A leucine near the end of a helix, just before a polar loop, lay in the middle of the site on ABC-three component system middle component 6, a protein from Pseudomonadaceae. The binder was an antibody Fv, numbered here sequentially along each chain. Nothing was measured in an assay: all structures and effects on binding were predicted by a model.

Target sequence: MSMLTLDSDPVLNPVNIGAELISFMLSKESNRFQLDDLYRFVQGRFSVSYDVFAYTMDWLYLIGAVDMDERGVVQYAP

Starting design: VH: EVQLVQSGAEVKKPGESLKISCKGSGYDFTKSAIGWVRQMPGKGLEWMGLIILIISGIEYSPSFQGQVTISADKSITTAYLQWSSLKASDTAMYYCARLEKDGGLRVRSWGQGTLVTVSS VL: DIVMTQTPLSSPVTLGQPASISCRSSQSLTDEDGLVRLSWLQQRPGQPPRLLIYEGSNRVSGVPDRFSGSGAGTDFTLKISRVEAEDVGVYYCMQNVLTKITFGGGTKVEIK

Computed backbone of the complex, before any changes:
Amino acid sequence: MSMLTLDSDPVLNPVNIGAELISFMLSKESNRFQLDDLYRFVQGRFSVSYDVFAYTMDWLYLIGAVDMDERGVVQYAP
Amino acid sequence: EVQLVQSGAEVKKPGESLKISCKGSGYDFTKSAIGWVRQMPGKGLEWMGLIILIISGIEYSPSFQGQVTISADKSITTAYLQWSSLKASDTAMYYCARLEKDGGLRVRSWGQGTLVTVSS
Amino acid sequence: DIVMTQTPLSSPVTLGQPASISCRSSQSLTDEDGLVRLSWLQQRPGQPPRLLIYEGSNRVSGVPDRFSGSGAGTDFTLKISRVEAEDVGVYYCMQNVLTKITFGGGTKVEIK
Repeated sequence: MSMLTLDSDPVLNPVNIGAELISFMLSKESNRFQLDDLYRFVQGRFSVSYDVFAYTMDWLYLIGAVDMDERGVVQYAP
Repeated sequence: EVQLVQSGAEVKKPGESLKISCKGSGYDFTKSAIGWVRQMPGKGLEWMGLIILIISGIEYSPSFQGQVTISADKSITTAYLQWSSLKASDTAMYYCARLEKDGGLRVRSWGQGTLVTVSS
Repeated sequence: DIVMTQTPLSSPVTLGQPASISCRSSQSLTDEDGLVRLSWLQQRPGQPPRLLIYEGSNRVSGVPDRFSGSGAGTDFTLKISRVEAEDVGVYYCMQNVLTKITFGGGTKVEIK
């Protein structure tokens, strides 16, 4: 059972998916996340395709919500 | 010094609209989330929801979905809680709280509270 | 939702005596990183809540060492080793697994 969003009746669009990704990263002690782990998180909760996930990550990067290195390590970085 | 300063007490009638505010200062507002907590007279704390400022992403507790609107204006470092039509049952103290990543997510500070009284 | 159950509802204590507050969660609050997602709040009469203990057992700077938190999984305890007059108030446990926060019902500590 999803811990966060099944009780909140989500509309699965990039803003909502982005909010869930940020919430996940905020909840963890680490600030270093593998891109694959982030994908598995949203795939398991929302049946999100990789294309939608990738678009969401690009958007998060463009607005400055995350940084991503060449190895696919993601950091929450306002 | 980190501060969350809330707008003043309100006395309203049922059916009126209301928007209360929580202004943050002394920290990077966009790196945080602002949560809202209701405390009805003589009762415990109830989580209402939060706004994640960097993306303006909003999450509501199910009990409050559709009952209130959470928003923010980053340019003045202020978060808002809003009712389009108040009910007497909305009479309560409302707190804002700053949540920040510090390892895991942590509630770092609280506003002083805004008392909302709704009566005929 | 994660349900948080606090006992007792009221804890009248004699000055200088210990108080113990229990919090039980409907599911484990220890995440895969080993981080315990439980905090304790104090609300003195007429004041907003304040954070006392985070991550199960860590005191916020300035909180007296007579306050201690313990527990893991689903069972947690806040202890006050020697209750002082300034400790009167309501204590809440709070879980923050992800961003969906819930509170315990509160425990009122008062001097008898």

That leucine, target L26, met CDR-H3. CDR-H2 lay along the same helix, CDR-H1 reached the target's C-terminal end, and the light chain touched the helix and the loop after it.

In trial 1, swapping heavy-chain K31->Y in CDR-H1 left predicted binding about as strong. Lysine had touched target P78 and made a backbone hydrogen bond to Y76. Tyrosine kept both, leaned on target Y76 and A77, and hydrogen-bonded to the G64 backbone. The pose also shifted, and target E29 traded its contact with light-chain L35 for a salt bridge to heavy-chain R106. The added contacts brought no clear gain, and the swap was not kept.

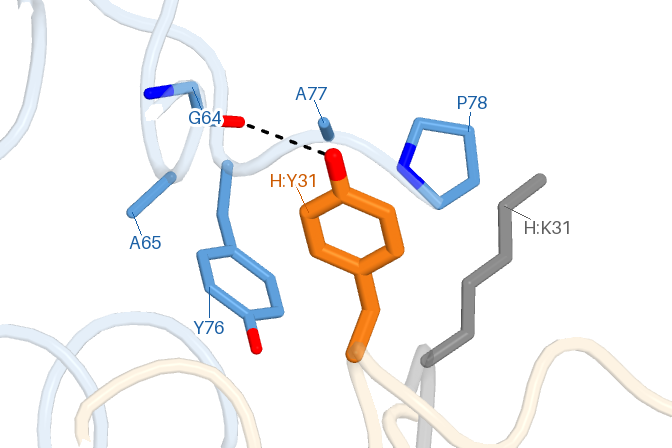
Heavy-chain K31->Y is shown with the old side chain gray, the new one orange, and target G64, A65 and Y76 to P78 blue. The close-ups each come from a single predicted structure, whose polar contacts are dashed; the text counts only contacts that most of the models share.

The heavy-chain L105->F variant of trial 2 was predicted to bind far worse than the start. This CDR-H3 leucine had rested against target L26, their backbones joined by a hydrogen bond. The variant could not be placed reliably, perhaps because a rigid ring did not fit where the backbones came so close.

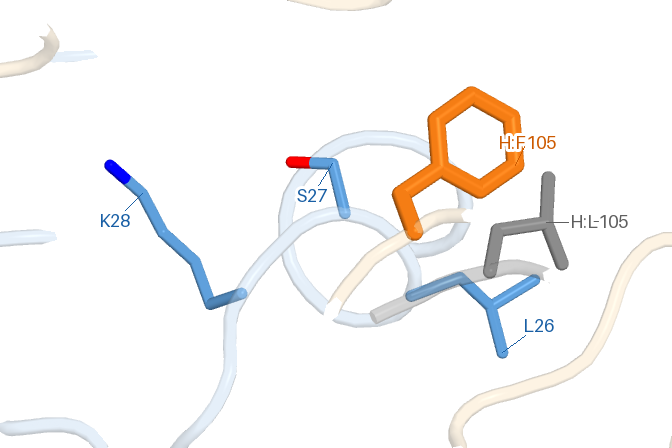
Heavy-chain L105->F is shown beside target L26, S27 and K28.

Trial 3 made the swap light-chain T99->Q, which lowered predicted affinity relative to the start. Threonine in CDR-L3 had sat against target S23, whereas glutamine's contacts were uncertain. A longer, more flexible side chain may have been awkward so near the helix.

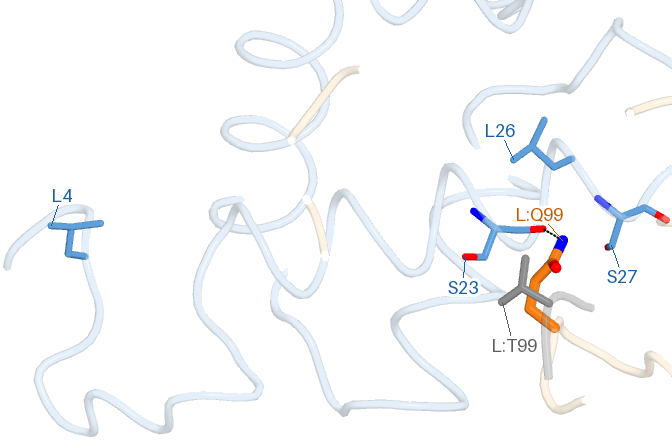
Light-chain T99->Q is shown with target L4, S23, L26 and S27.

With heavy-chain K101->Y in trial 4, the binder was expected to hold the target far less strongly. This CDR-H3 lysine had hydrogen-bonded to the backbone of target M25, K28 and S30. An ammonium group suits the carbonyls exposed where a helix ends, and tyrosine, which gave no dependable pose, probably could not replace it.

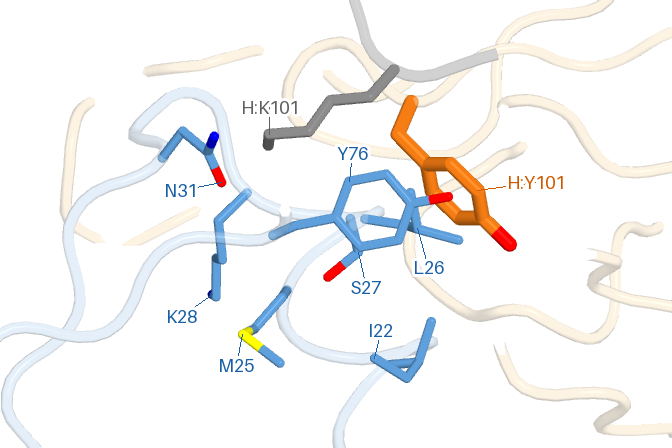
Heavy-chain K101->Y is laid onto the earlier pose, near target M25, L26, K28 and N31.

The trial 5 variant, combining heavy-chain G104->S with light-chain D31->Y and R37->H, was predicted to bind far worse. The glycine and aspartate had only grazed the region around target S27 and K28, while the arginine had hydrogen-bonded to the S27 backbone. With the new arrangement uncertain, no single swap could be blamed.

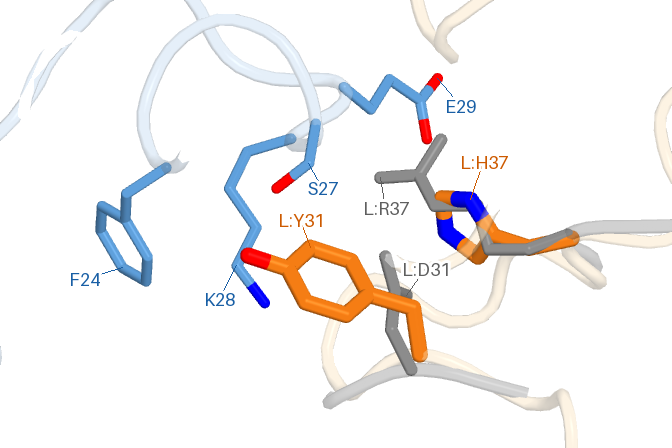
Light-chain D31->Y and R37->H are laid onto the earlier pose, beside target F24, S27, K28 and E29.

Trial 6 introduced heavy-chain K31->N, and computed affinity fell sharply. Lysine's long chain had reached target P78, and the asparagine variant found no convincing placement. Asparagine may have offered too little packing surface, since the backbone bond to target Y76 needed no particular side chain.

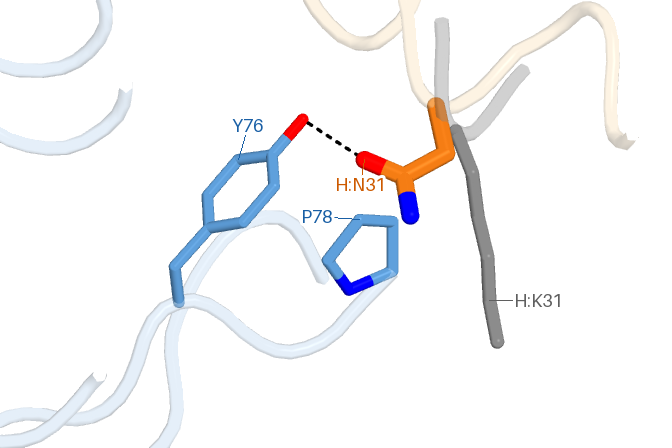
Heavy-chain K31->N is shown next to target Y76 and P78.

Edited by heavy-chain I52->V in trial 7, the binder was predicted to bind far less strongly, so the start remained the best design so far. Isoleucine in CDR-H2 had made a hydrophobic contact with target I22. Valine, a carbon smaller, may have filled that space poorly, though its position was unresolved.

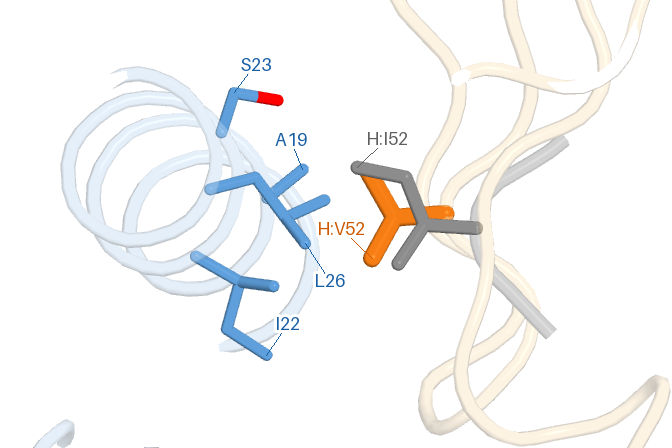
Heavy-chain I52->V is shown with target A19, I22, S23 and L26.

The trial 8 variant, carrying heavy-chain K31->Y and I52->Y with light-chain E32->S, was predicted to bind better and became the best design so far. Heavy-chain Y52 spread beyond target I22 to A19, S23 and L26, and hydrogen-bonded to S23. Heavy-chain Y31 again bonded to the target G64 backbone. Light-chain S32 hydrogen-bonded to target K28, where glutamate had made no lasting contact, and light-chain D31 gained a salt bridge to the same lysine. Heavy-chain L105 lost its backbone bond to target L26. The gain belonged to the swaps as a group, and all were carried forward.

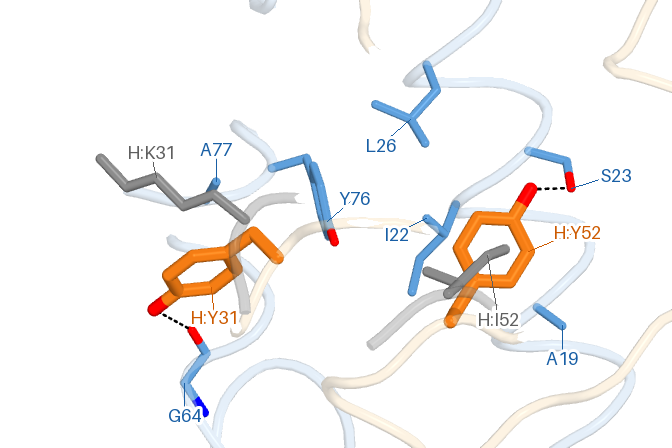
Heavy-chain I52->Y and K31->Y are shown with target A19, I22, S23, L26, G64, Y76 and A77.

Trial 9 made the swap heavy-chain I54->G, which greatly lowered predicted affinity relative to this new design. Isoleucine had covered target A65, and no reliable pose emerged without it. Glycine removed a hydrophobic side chain and may also have loosened CDR-H2.

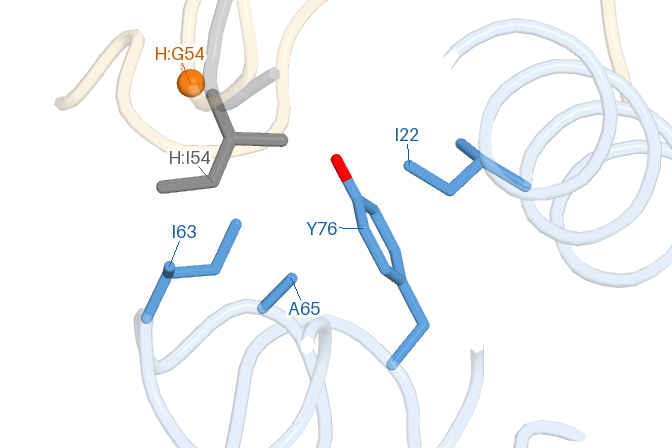
Heavy-chain I54->G is laid onto the earlier pose, near target I22, I63, A65 and Y76.

After heavy-chain Y52->V in trial 10, the binder was expected to bind less strongly. Valine still touched target A19 and I22 but no longer reached S23 or L26, and light-chain S32 and D33 lost their contacts with target K28. This suggested that the tyrosine's reach along the helix mattered.

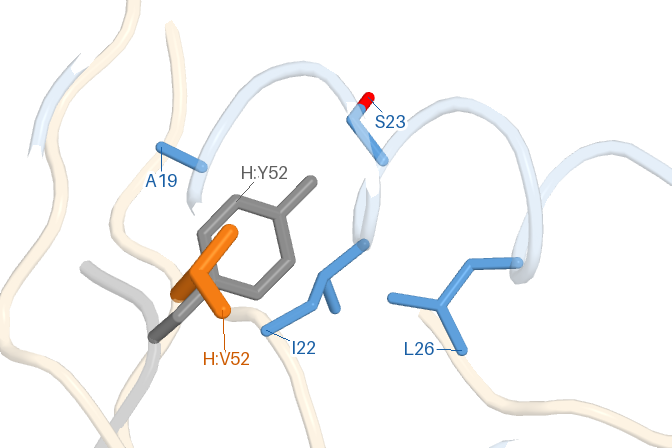
Heavy-chain Y52->V is shown against target A19, I22, S23 and L26.

The heavy-chain E59->K variant of trial 11 bound far worse in the prediction. Glutamate had hydrogen-bonded to target S23 while sitting near the like charge of target E20. Reversing the charge might have seemed helpful, yet the variant could not be positioned with confidence, and the contacts did not explain so large a loss.

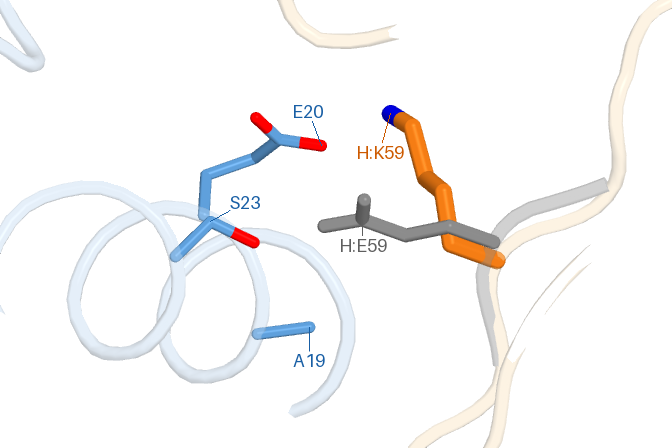
Heavy-chain E59->K is laid onto the earlier pose, beside target A19, E20 and S23.

Trial 12 introduced heavy-chain Y31->H, which raised predicted affinity and was kept. Histidine preserved the hydrogen bonds to target G64 and Y76 and the packing against Y76 and A77, while heavy-chain Y52 and E59 lost their hydrogen bonds to target S23. A compact polar ring may have fitted more comfortably, but the contacts alone did not account for the gain.

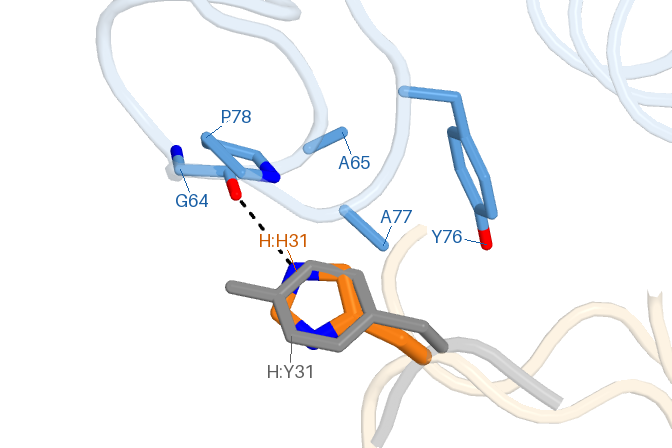
Heavy-chain Y31->H is shown with target G64, A65 and Y76 to P78.

With light-chain S32->P in trial 13, modelled binding was far weaker than in the best design so far. Serine had hydrogen-bonded to target K28, and the proline variant had no trustworthy pose. Proline lacks a hydroxyl and restricts the backbone, so it may have distorted CDR-L1.

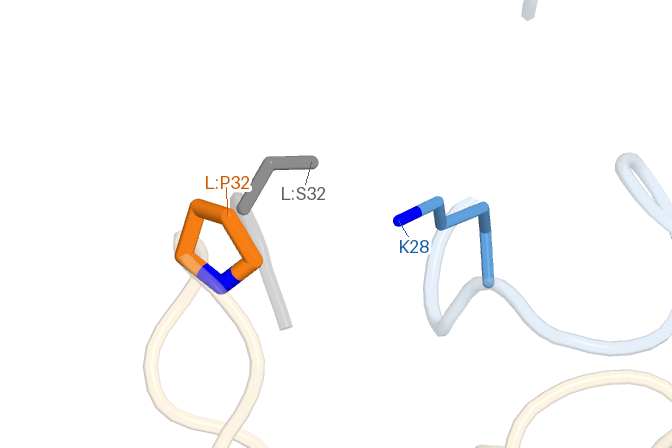
Light-chain S32->P is shown beside target K28.

The heavy-chain Y52->V variant of trial 14, now made alongside heavy-chain H31, was predicted to bind far worse. Tyrosine had spanned target A19, I22, S23 and L26, and this time valine's contacts could not be established. Since the tyrosine had already lost its hydrogen bond, its value probably lay in ring packing.

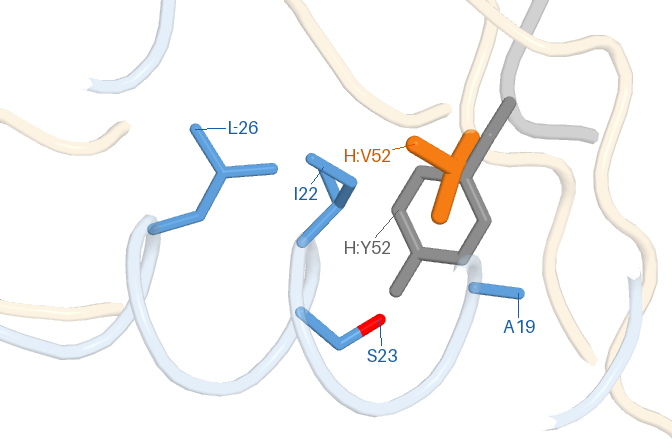
Heavy-chain Y52->V is shown with target A19, I22, S23 and L26.

Trial 15 combined heavy-chain S56->T with light-chain D31->T and L35->I, and computed affinity dropped steeply. The serine had merely brushed target V15, the aspartate had paired with target K28, and the leucine had lain against target E29. Losing the salt bridge was a plausible cause, but the pose was uncertain and the swaps were not separated.

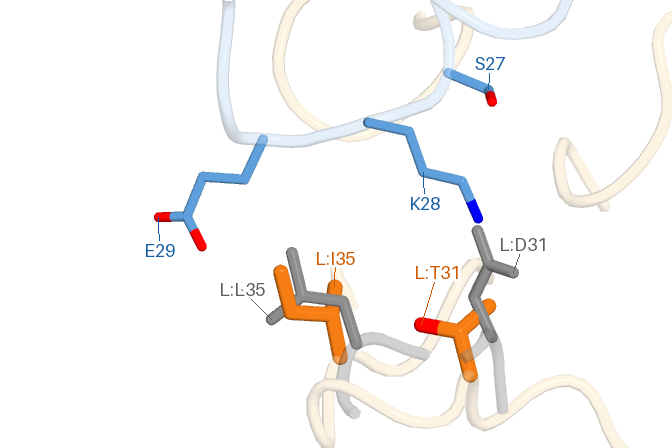
Light-chain D31->T and L35->I are laid onto the earlier pose, near target S27, K28 and E29.

Edited by light-chain L98->V in trial 16, the binder was expected to bind far less strongly. This CDR-L3 leucine had nestled against target F24 and F41. Valine gave no clear placement and was probably too short to reach those rings.

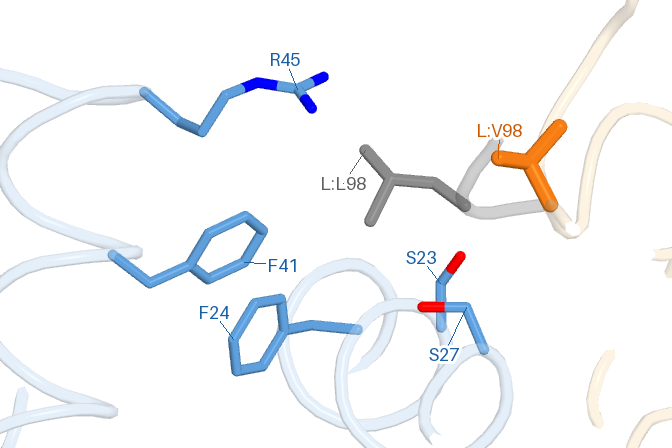
Light-chain L98->V is shown among target S23, F24, S27, F41 and R45.

The light-chain R37->H variant of trial 17 was predicted to bind better and was carried forward. Arginine had bonded to the target S27 backbone but held a positive charge near target K28. Histidine, usually neutral, rested against S27 instead, so relief of repulsion may have outweighed the lost bond. The same swap had been part of trial 5, which showed how little a losing combination in another background said about one member.

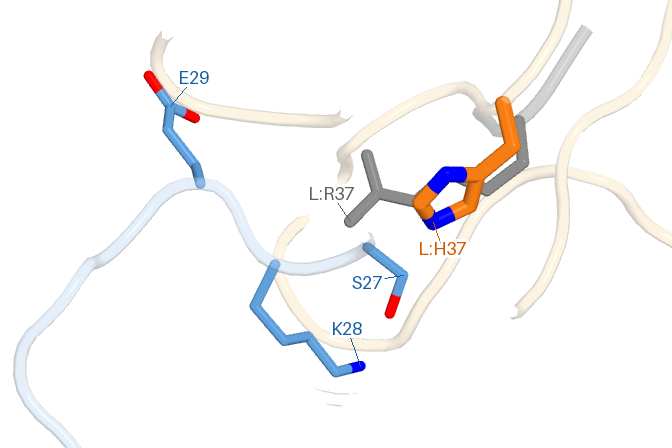
Light-chain R37->H is shown beside target S27, K28 and E29.

Trial 18 combined heavy-chain H31->K, Y52->I and I54->V, which greatly lowered predicted affinity. Lysine touched target P78 but lacked histidine's bonds to G64 and Y76. Isoleucine reached only target I22, and valine kept target A65 while exchanging I63 for P78. Thinner coverage of the helix agreed with the earlier trials, although the loss could not be assigned to one swap.

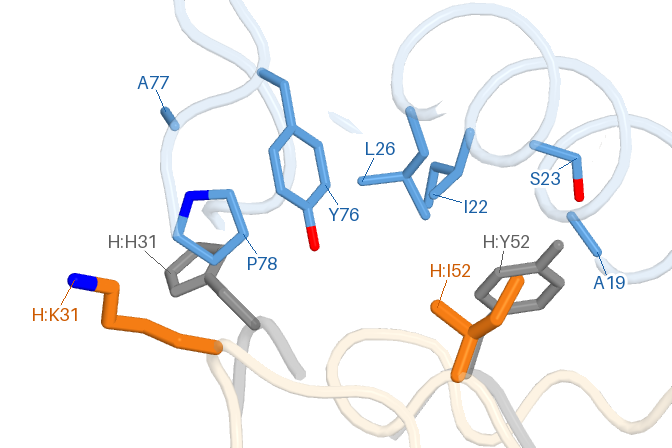
Heavy-chain Y52->I and H31->K are shown with target A19, I22, S23, L26 and Y76 to P78.

The best design overall came from trial 17 and differed from the start by heavy-chain K31->H and I52->Y and light-chain E32->S and R37->H. It was predicted to bind far better than the start, with a confidently modelled interface.

Final design: VH: EVQLVQSGAEVKKPGESLKISCKGSGYDFTHSAIGWVRQMPGKGLEWMGLIYLIISGIEYSPSFQGQVTISADKSITTAYLQWSSLKASDTAMYYCARLEKDGGLRVRSWGQGTLVTVSS VL: DIVMTQTPLSSPVTLGQPASISCRSSQSLTDSDGLVHLSWLQQRPGQPPRLLIYEGSNRVSGVPDRFSGSGAGTDFTLKISRVEAEDVGVYYCMQNVLTKITFGGGTKVEIK

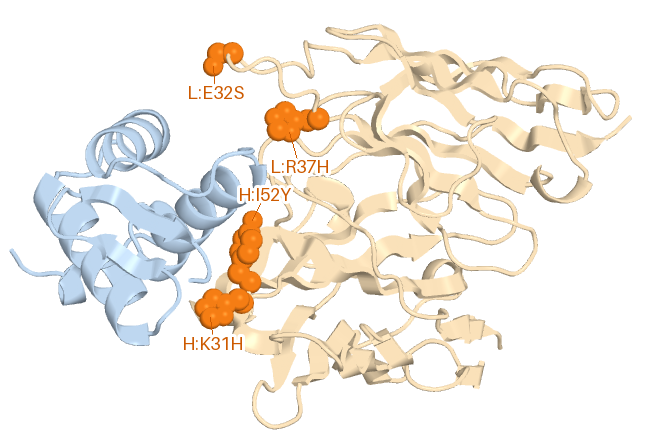
The whole final complex is shown with the target pale blue, the binder pale orange, and the side chains that differ from the start as orange spheres.

The predictions favored broad packing along the target helix from A19 to L26, with an aromatic ring at heavy-chain 52, leucine at heavy-chain 105, and leucine at light-chain 98 against target F24 and F41. Nearby, they favored isoleucine at heavy-chain 54 over target I63 and A65. The preferred polar anchors met the target's backbone: histidine at heavy-chain 31 for G64 and Y76, and lysine at heavy-chain 101 for the helix end. Around target K28, the favored arrangement was light-chain D31 as a salt-bridge partner, histidine rather than arginine at light-chain 37, and serine at light-chain 32, although that serine's hydrogen bond was absent from the final model.

The predictions argued against shortening the packing side chains, putting aromatic rings at heavy-chain 101 or 105, placing asparagine at heavy-chain 31, glutamine at light-chain 99 or proline at light-chain 32, and reversing the charge at heavy-chain 59.